A site that offers mostly aromatic and aliphatic side chains, bordered by basic residues and exposed backbone, poses a problem of fit: a binder must cover the nonpolar surface without crowding it or leaving polar groups unpaired. Here that site belongs to bacterial excinuclease ABC subunit C, and the binder is a nanobody. All structures and effects on binding are computed, and none is measured experimentally.

Target sequence: MAHFVYLLSNKYGKQYVGHTEDINARLIEHNEGSVKATKNLRPWEVEWFCGFRNKSIAIRFEKYLKSGSGRSFRDRHLI

Starting nanobody: QVQLQESGGGLVQAGGSLRLSCAVSGSISLVVSVGWYRQAPGKQREFVASIVGIDMTRYRDSVKGRFTISRDNAKNTVYLQMNSLKPEDTAVYYCNAYRFAGSGSTELYSYWGQGTQVTVSS

Predicted starting complex, target first:
């Protein structure tokens, strides 16, 4: 179905990029402390998400956004 | 490779409307975003609007509410509907696409059209 790439932020200015098929369920997992990478800086908000029909494209986009070049892209196109 | 061809620019009075088109062709299955930038003489090229993925849209603050980006997937064409045009919207408008390199790489490459002039007279 749709595959989402998303960016979370918190009040400390931290960001987290991920992918999921269910944004609402995934955000709950982050804020319940079920995700090791994000549990210590809760709570989190979704800043944006974008959908893709192809899962492999979504995963590649997530990986790109985690890179240095991807941070520049986020700053130009996704905030 | 991706090819981008813009059309729809022209001269219009302030308060008027134009619709820009960008036909996208070539190896488009790996395209992740298509959008519009503009450049006025003596100024840096600036972001206007984009579609990322299926339907995530982004706009420069100064055009929100006046410009609408949309896509017709059957035609592989992206549109920029520009309403309530102002003299400060005068610029060359460029279509832009970001596409993954082949071979499973996570590198994005950008592609640009030749540009279409939009002139808004007062």
């Amino acid at each position: 179905m749709a595959h989402f790439v998303y960016l979370l932020s918190n009040k400390y200015g931290k960001q987290y990029v991920g992918h999921t098929e269910d944004i609402n369920a995934r955000l709950i997992e982050h804020n319940e402390g079920s995700v090791k990478a994000t549990k210590n800086l809760r709570p989190w908000e979704v800043e944006w998400f974008c959908g893709f029909r192809n899962k492999s494209i979504a995963i590649r986009f997530e990986k790109y956004l985690k890179s240095g070049s991807g941070r520049s892209f986020r700053d130009r196109h996704l905030i | 490779q991706v090819q981008l061809q813009e059309s729809g620019g022209g001269l219009v009075q302030a308060g008027g409307s134009l619709r820009l088109s960008c036909a996208v062709s070539g190896s488009i299955s790996l395209v992740v975003s298509v959008g519009w930038y503009r450049q006025a003489p003596g100024k840096q090229r600036e972001f206007v609007a984009s579609i990322v993925g299926i339907d995530m849209t982004r706009y420069r603050d100064s055009v929100k509410g006046r410009f609408t980006i949309s896509r017709d997937n059957a035609k592989n064409t992206v549109y920029l509907q520009m309403n309530s045009l102002k003299p400060e919207d005068t610029a060359v408008y460029y279509c832009n696409a970001y596409r993954f390199a082949g071979s499973g790489s996570t590198e994005l490459y950008s592609y640009w059209g030749q540009g279409t002039q939009v002139t808004v007279s007062s």

Residues are numbered sequentially along each chain, without an antibody numbering scheme. Each round changes the parent sequence, meaning the best design so far, and is compared with it.

## Round 1: V52Y

Taken alone, the V52Y variant may well bind the target more tightly than the parent sequence. In the binder's CDR2, V52 packs against target C50, F61 and L78. Tyrosine keeps C50 and L78, gives up F61 and reaches W48 and F73. Its broad ring probably spans this hydrophobic patch better than a short valine, although neighbouring contacts also shift. The change is carried forward.

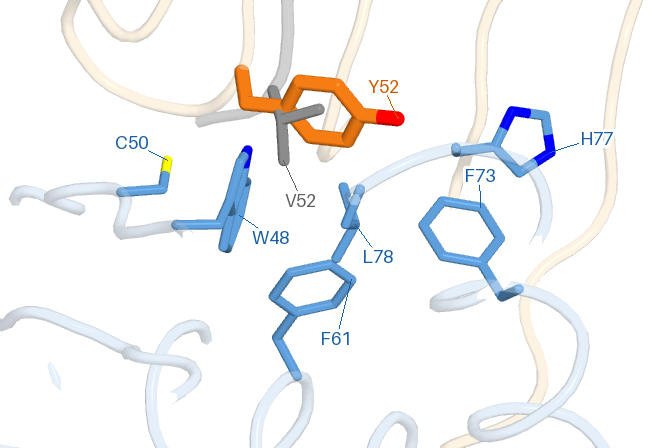
V52Y, with the old side chain in gray, the new one in orange, and target W48, C50, F61, F73 and L78 in blue. Here and below, any dashes link polar atoms that lie close in one sampled model; a bond that most other predictions lack is treated as absent in the text.

## Round 2: M56L

M56L is expected to improve binding. In CDR2, methionine lies against W48, F49 and C50 on a target strand, while leucine touches only W48 and C50. Binder Y52 exchanges those two residues for target H77, and binder F100 picks up target Y64. Leucine is less flexible than methionine and may cost less to hold in place, but the contacts alone do not explain the gain. L56 joins the parent sequence.

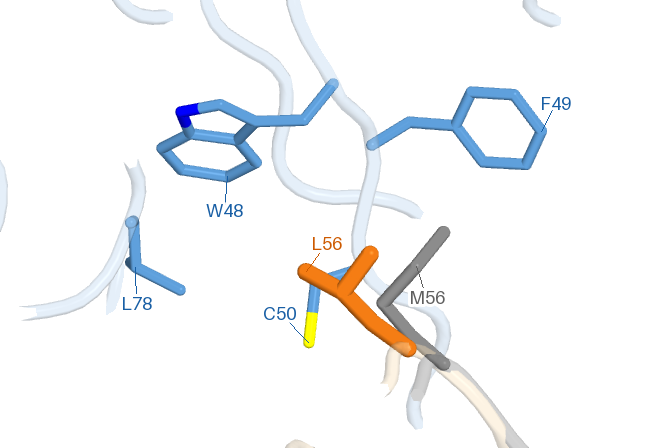
M56L beside target W48, F49 and C50.

## Round 3: G53F

With G53F on the binder, predicted affinity falls far below that of the parent sequence. This CDR2 glycine only grazes target C50, G51 and F52, and the variant yields no reliable model of the complex. Because the adjacent binder residue, I54, hydrogen-bonds to the target backbone, the chains run close here and may leave no room for a ring. Glycine stays.

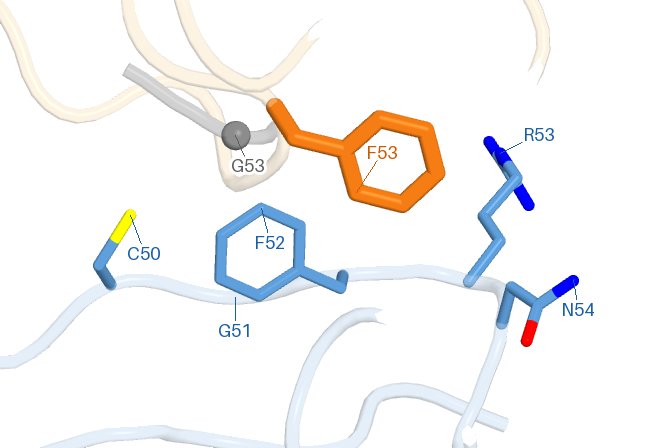
G53F laid onto the earlier design's pose, near target C50, G51 and F52.

## Round 4: I54V

By the model's reckoning, the I54V variant is a weaker binder than the parent sequence. In CDR2, I54 makes a backbone-to-backbone hydrogen bond with target G51 and packs against G51, F52 and R53. Valine preserves the bond and the G51 contact but, being one carbon smaller, misses the other two. The lost packing is the likely cost, and the change is dropped.

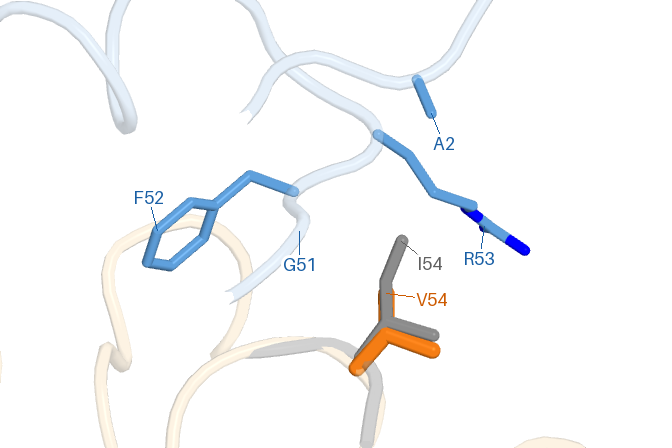
I54V beside target G51, F52 and R53.

## Round 5: Y52L

Grafting Y52L onto the parent sequence loosens its predicted grip on the target. Tyrosine rests against target F73, H77 and L78, whereas leucine returns to the partners of the original valine, C50, F61 and L78. A new hydrogen bond from binder R58 to the backbone of target H77 does not compensate. Both aliphatic residues miss F73, suggesting that the reach of the ring matters. Y52 is retained.

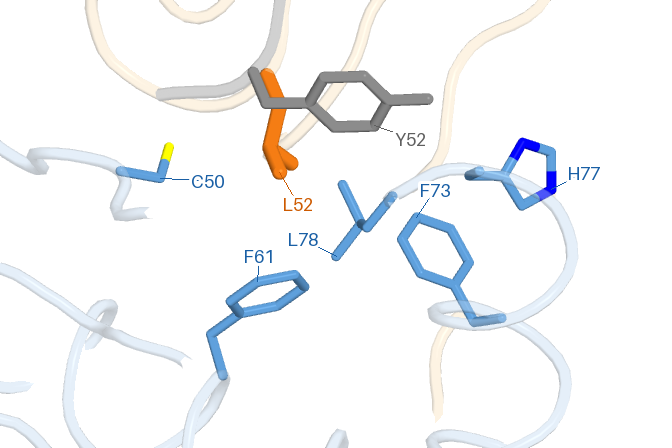
Y52L among target C50, F61, F73, H77 and L78.

## Round 6: L30R

The L30R variant may well bind about as tightly as the parent sequence. In CDR1, L30 sits at the rim of the interface, brushing target I57 and R60. Arginine packs against I57 but brings its positive charge close to R60. These effects may cancel, or the position may simply contribute little. The change is not adopted.

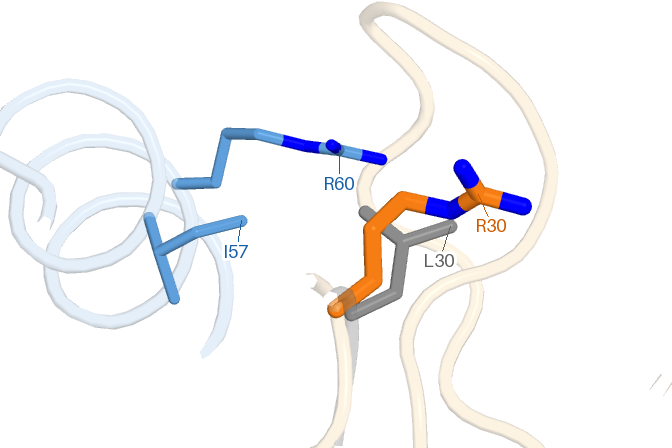
L30R near target I57 and R60.

## Round 7: G53T and L56G

Together, G53T and L56G are expected to weaken binding greatly. Threonine adds a hydrogen bond to the backbone of target G51 and packs against F52, but glycine at binder position 56 abandons the packing on target W48 and C50. In CDR3, F100 and L108 lose target Y64 and F73 respectively. Uncovering the strand and crowding position 53 are both plausible causes, and the pair cannot separate them. Neither change is kept.

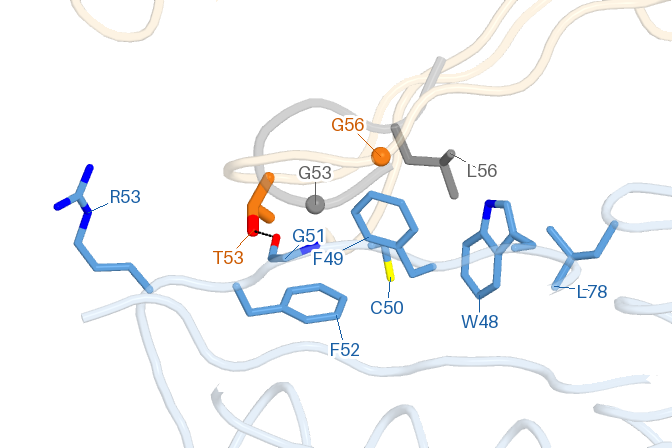
L56G and G53T along target W48, C50, G51 and F52.

## Round 8: I54D and F100Y

With I54D and F100Y on the binder, computed affinity drops sharply, and no dependable pose emerges. Aspartate puts a charge where isoleucine covers target G51, F52 and R53. Tyrosine adds a hydroxyl where F100, in CDR3, lies against target I57, R60, F61 and Y64. Either polar group could be costly to bury, so neither can be singled out. Both changes are discarded.

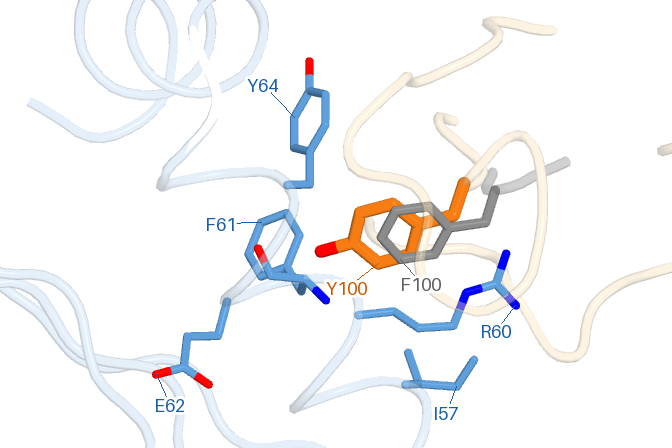
F100Y laid onto the earlier design's pose, among target I57, R60, F61 and Y64.

## Round 9: Y52H

By the model's reckoning, the Y52H variant is a far weaker binder than the parent sequence. Tyrosine's packing on target F73, H77 and L78 gives way to a complex that cannot be modelled with confidence. Histidine is aromatic but smaller and more polar, so this patch seems to need hydrophobic surface as well as a ring. Tyrosine remains.

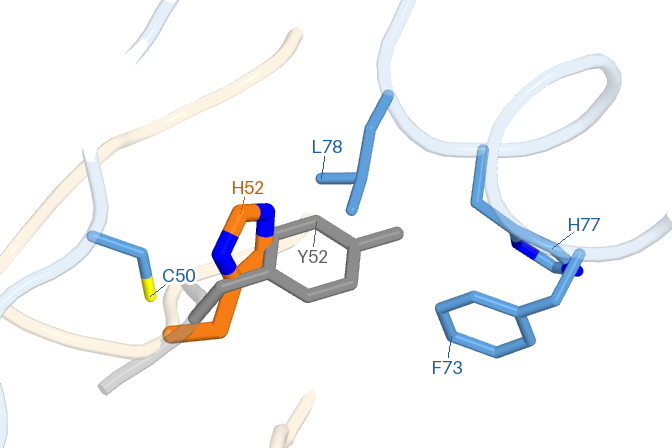
Y52H laid onto the earlier design's pose, near target F73, H77 and L78.

## Round 10: R58G

Grafting R58G onto the parent sequence greatly loosens its predicted grip. In CDR2, R58 hydrogen-bonds to the backbone of I79, the last residue of the target chain. Glycine loses that bond and scarcely meets target H77, and new contacts to H77 from framework Y37 and F47 do not make up for it. Arginine probably anchors this edge of the interface, though glycine may also destabilize the binder's own structure. R58 stays.

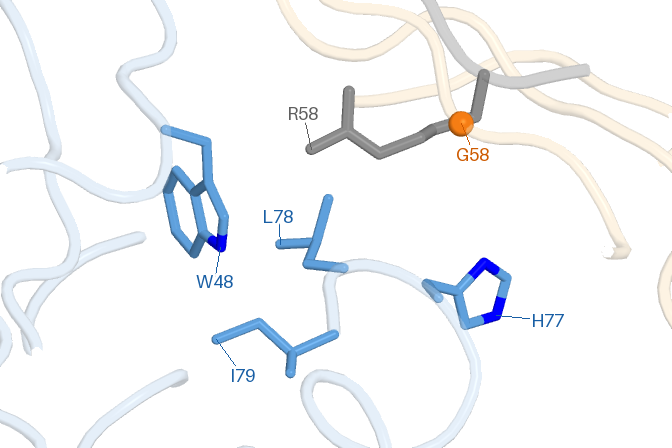
R58G beside target H77, L78 and I79.

## Round 11: G53Y and T106V

The variant carrying G53Y and T106V may well bind far less tightly than the parent sequence, and its placement on the target is uncertain. Tyrosine again sets a ring in CDR2 beside target G51 and F52, while valine removes the hydroxyl of T106, a CDR3 residue resting on target K63. Round 3 suggests that the ring could suffice for the loss, leaving the effect of T106V unknown. The pair is dropped.

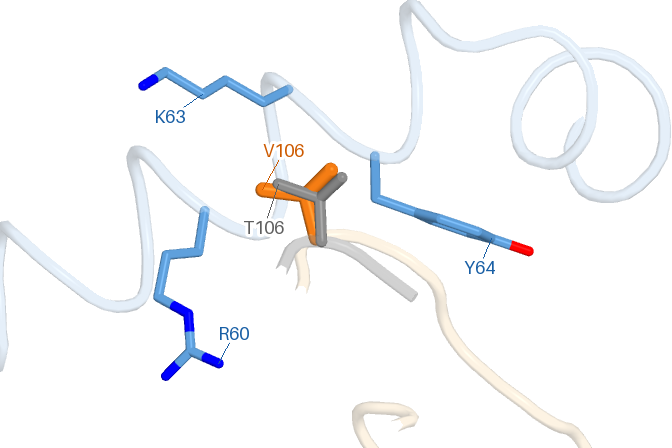
T106V near target R60, K63 and Y64.

## Round 12: Y98L and L108F

Y98L and L108F together are expected to weaken binding. In CDR3, Y98 packs against target F73 and H77, and leucine retains only F73. At binder position 108, phenylalanine keeps target Y64 but trades F73 for F61. Binder Y52 also loses target H77. Thinner coverage of the helical F73 and H77 may explain the result, though neither change is isolated. The parent sequence stands.

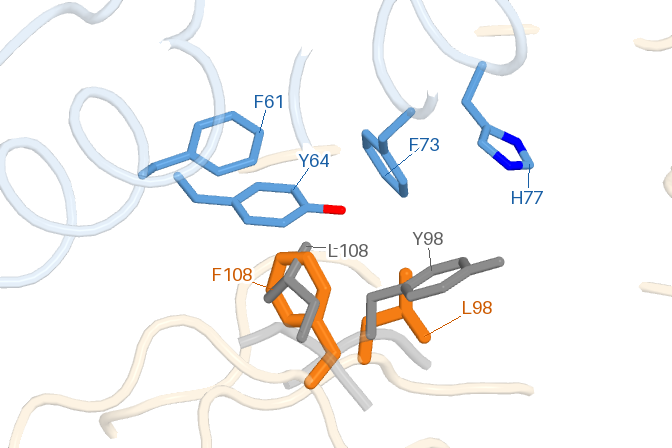
L108F and Y98L against target F61, Y64, F73 and H77.

## Round 13: G104S

With G104S on the binder, predicted affinity roughly matches that of the parent sequence. Glycine and serine alike make only glancing contact with target R60 from this CDR3 position. The backbone of binder S103 gains a hydrogen bond to R60, while binder F100 loses target Y64. The loop appears to accommodate a small side chain without net benefit, and the change is not kept.

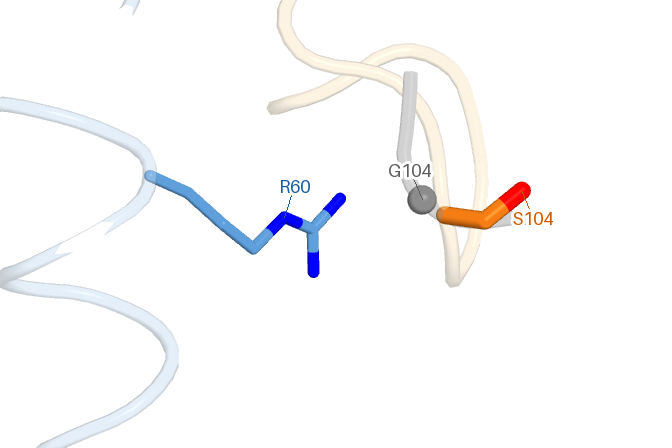
G104S near target R60.

## Round 14: I54L and F100L

By the model's reckoning, the variant with I54L and F100L is a stronger binder than the parent sequence. Binder L54 preserves the backbone hydrogen bond to target G51 and the packing on G51, F52 and R53. Binder L100 keeps target R60, F61 and Y64 but releases I57. Elsewhere, binder Y52 loses target H77, and binder S105 loses its backbone bond to target R60.

The contacts therefore do not account for the gain. Leucine may fit one or both sites with less strain, but neither change can be credited alone. Both are carried forward.

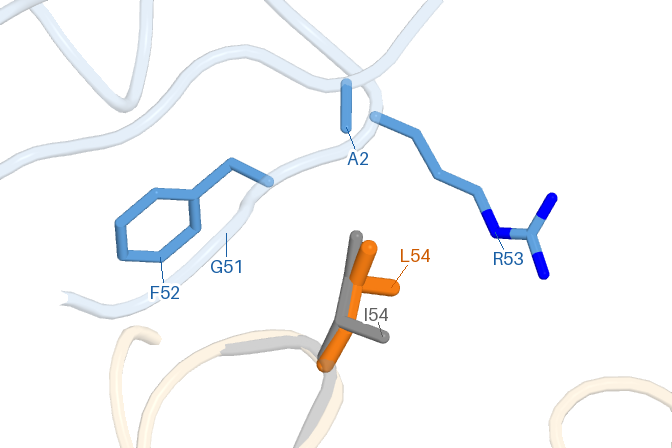
I54L beside target G51, F52 and R53.

## Round 15: V32F

Grafting V32F onto the parent sequence leaves its predicted grip about the same. In CDR1, valine packs against target F52, I57 and F61, and phenylalanine exchanges I57 for F73. Trading one hydrophobic partner for another seems to bring no advantage, so valine is retained.

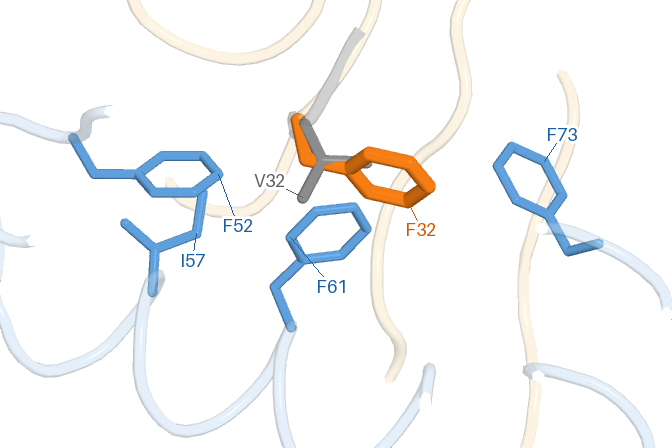
V32F among target F52, I57, F61 and F73.

## Round 16: G53R

Taken alone, the G53R variant may well bind far less tightly than the parent sequence. Glycine lightly touches target G51 and F52, whereas arginine gives no trustworthy pose. Every replacement tried here, alone or paired, is strongly disfavored despite differing chemistry. This points to a lack of space or to a backbone shape that suits glycine, which stays.

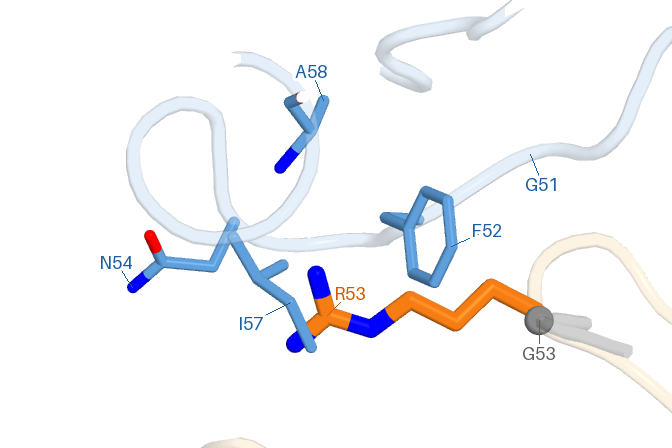
G53R laid onto the earlier design's pose, near target G51, F52 and I57.

## Round 17: L100E

L100E is expected to weaken binding. Leucine packs against target R60, F61 and Y64, but the variant adopts a different pose in which glutamate hydrogen-bonds to target N24. Although R60 might seem to invite a salt bridge, the site appears to prefer a nonpolar group beside its aromatic rings. The change is not adopted.

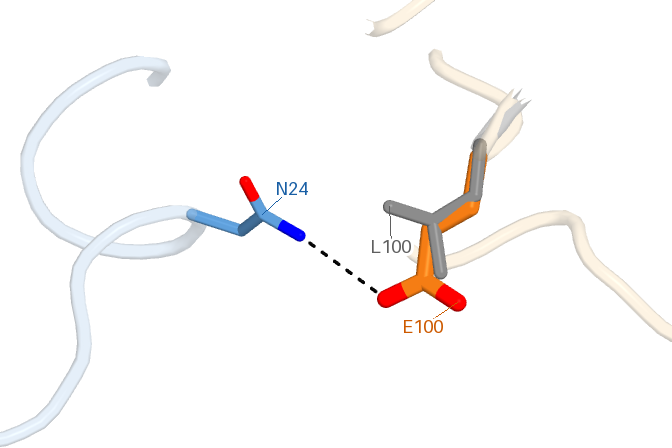
L100E with target N24, the old binder laid onto the new pose.

## The resulting design

The best design comes from round 14 and carries V52Y, I54L, M56L and F100L. Its interface is modelled with confidence, and it is predicted to bind far better than the starting nanobody.

Final sequence: QVQLQESGGGLVQAGGSLRLSCAVSGSISLVVSVGWYRQAPGKQREFVASIYGLDLTRYRDSVKGRFTISRDNAKNTVYLQMNSLKPEDTAVYYCNAYRLAGSGSTELYSYWGQGTQVTVSS

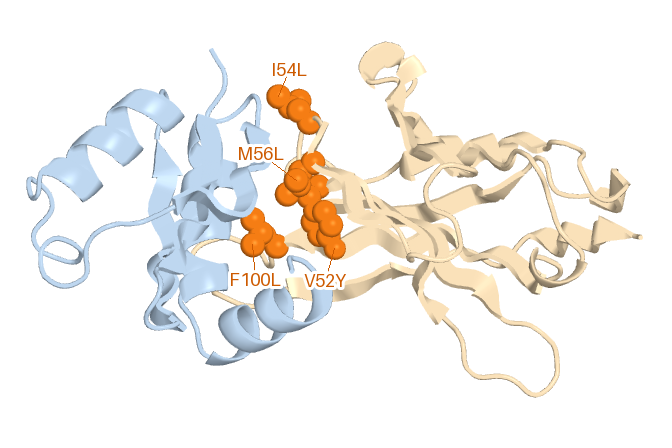
The whole final complex, with the target in pale blue, the binder in pale orange and the side chains that differ from the start as orange spheres.

The predictions favor a hydrophobic interface carried by CDR2 and CDR3 and secured by hydrogen bonds to the target backbone. In CDR2, they favor tyrosine at 52 against target F73 and L78, and glycine at 53. Position 54 suits leucine or isoleucine, large enough to cover target F52 and R53 while its backbone pairs with G51. Leucine at 56 covers target W48 and C50, and arginine at 58 holds the backbone of target I79.

In CDR3, the favored arrangement has Y98 on target F73 and H77, a nonpolar residue at 100 on target R60, F61 and Y64, and L108 on target Y64 and F73, though the evidence for 98 and 108 comes from a paired change. Binder positions 30, 32 and 104 tolerate the changes tried without gain. The predictions argue against adding a side chain at 53, placing a smaller or more polar residue at 52, shortening 54, stripping the arginine from 58, or introducing a negative charge at 100.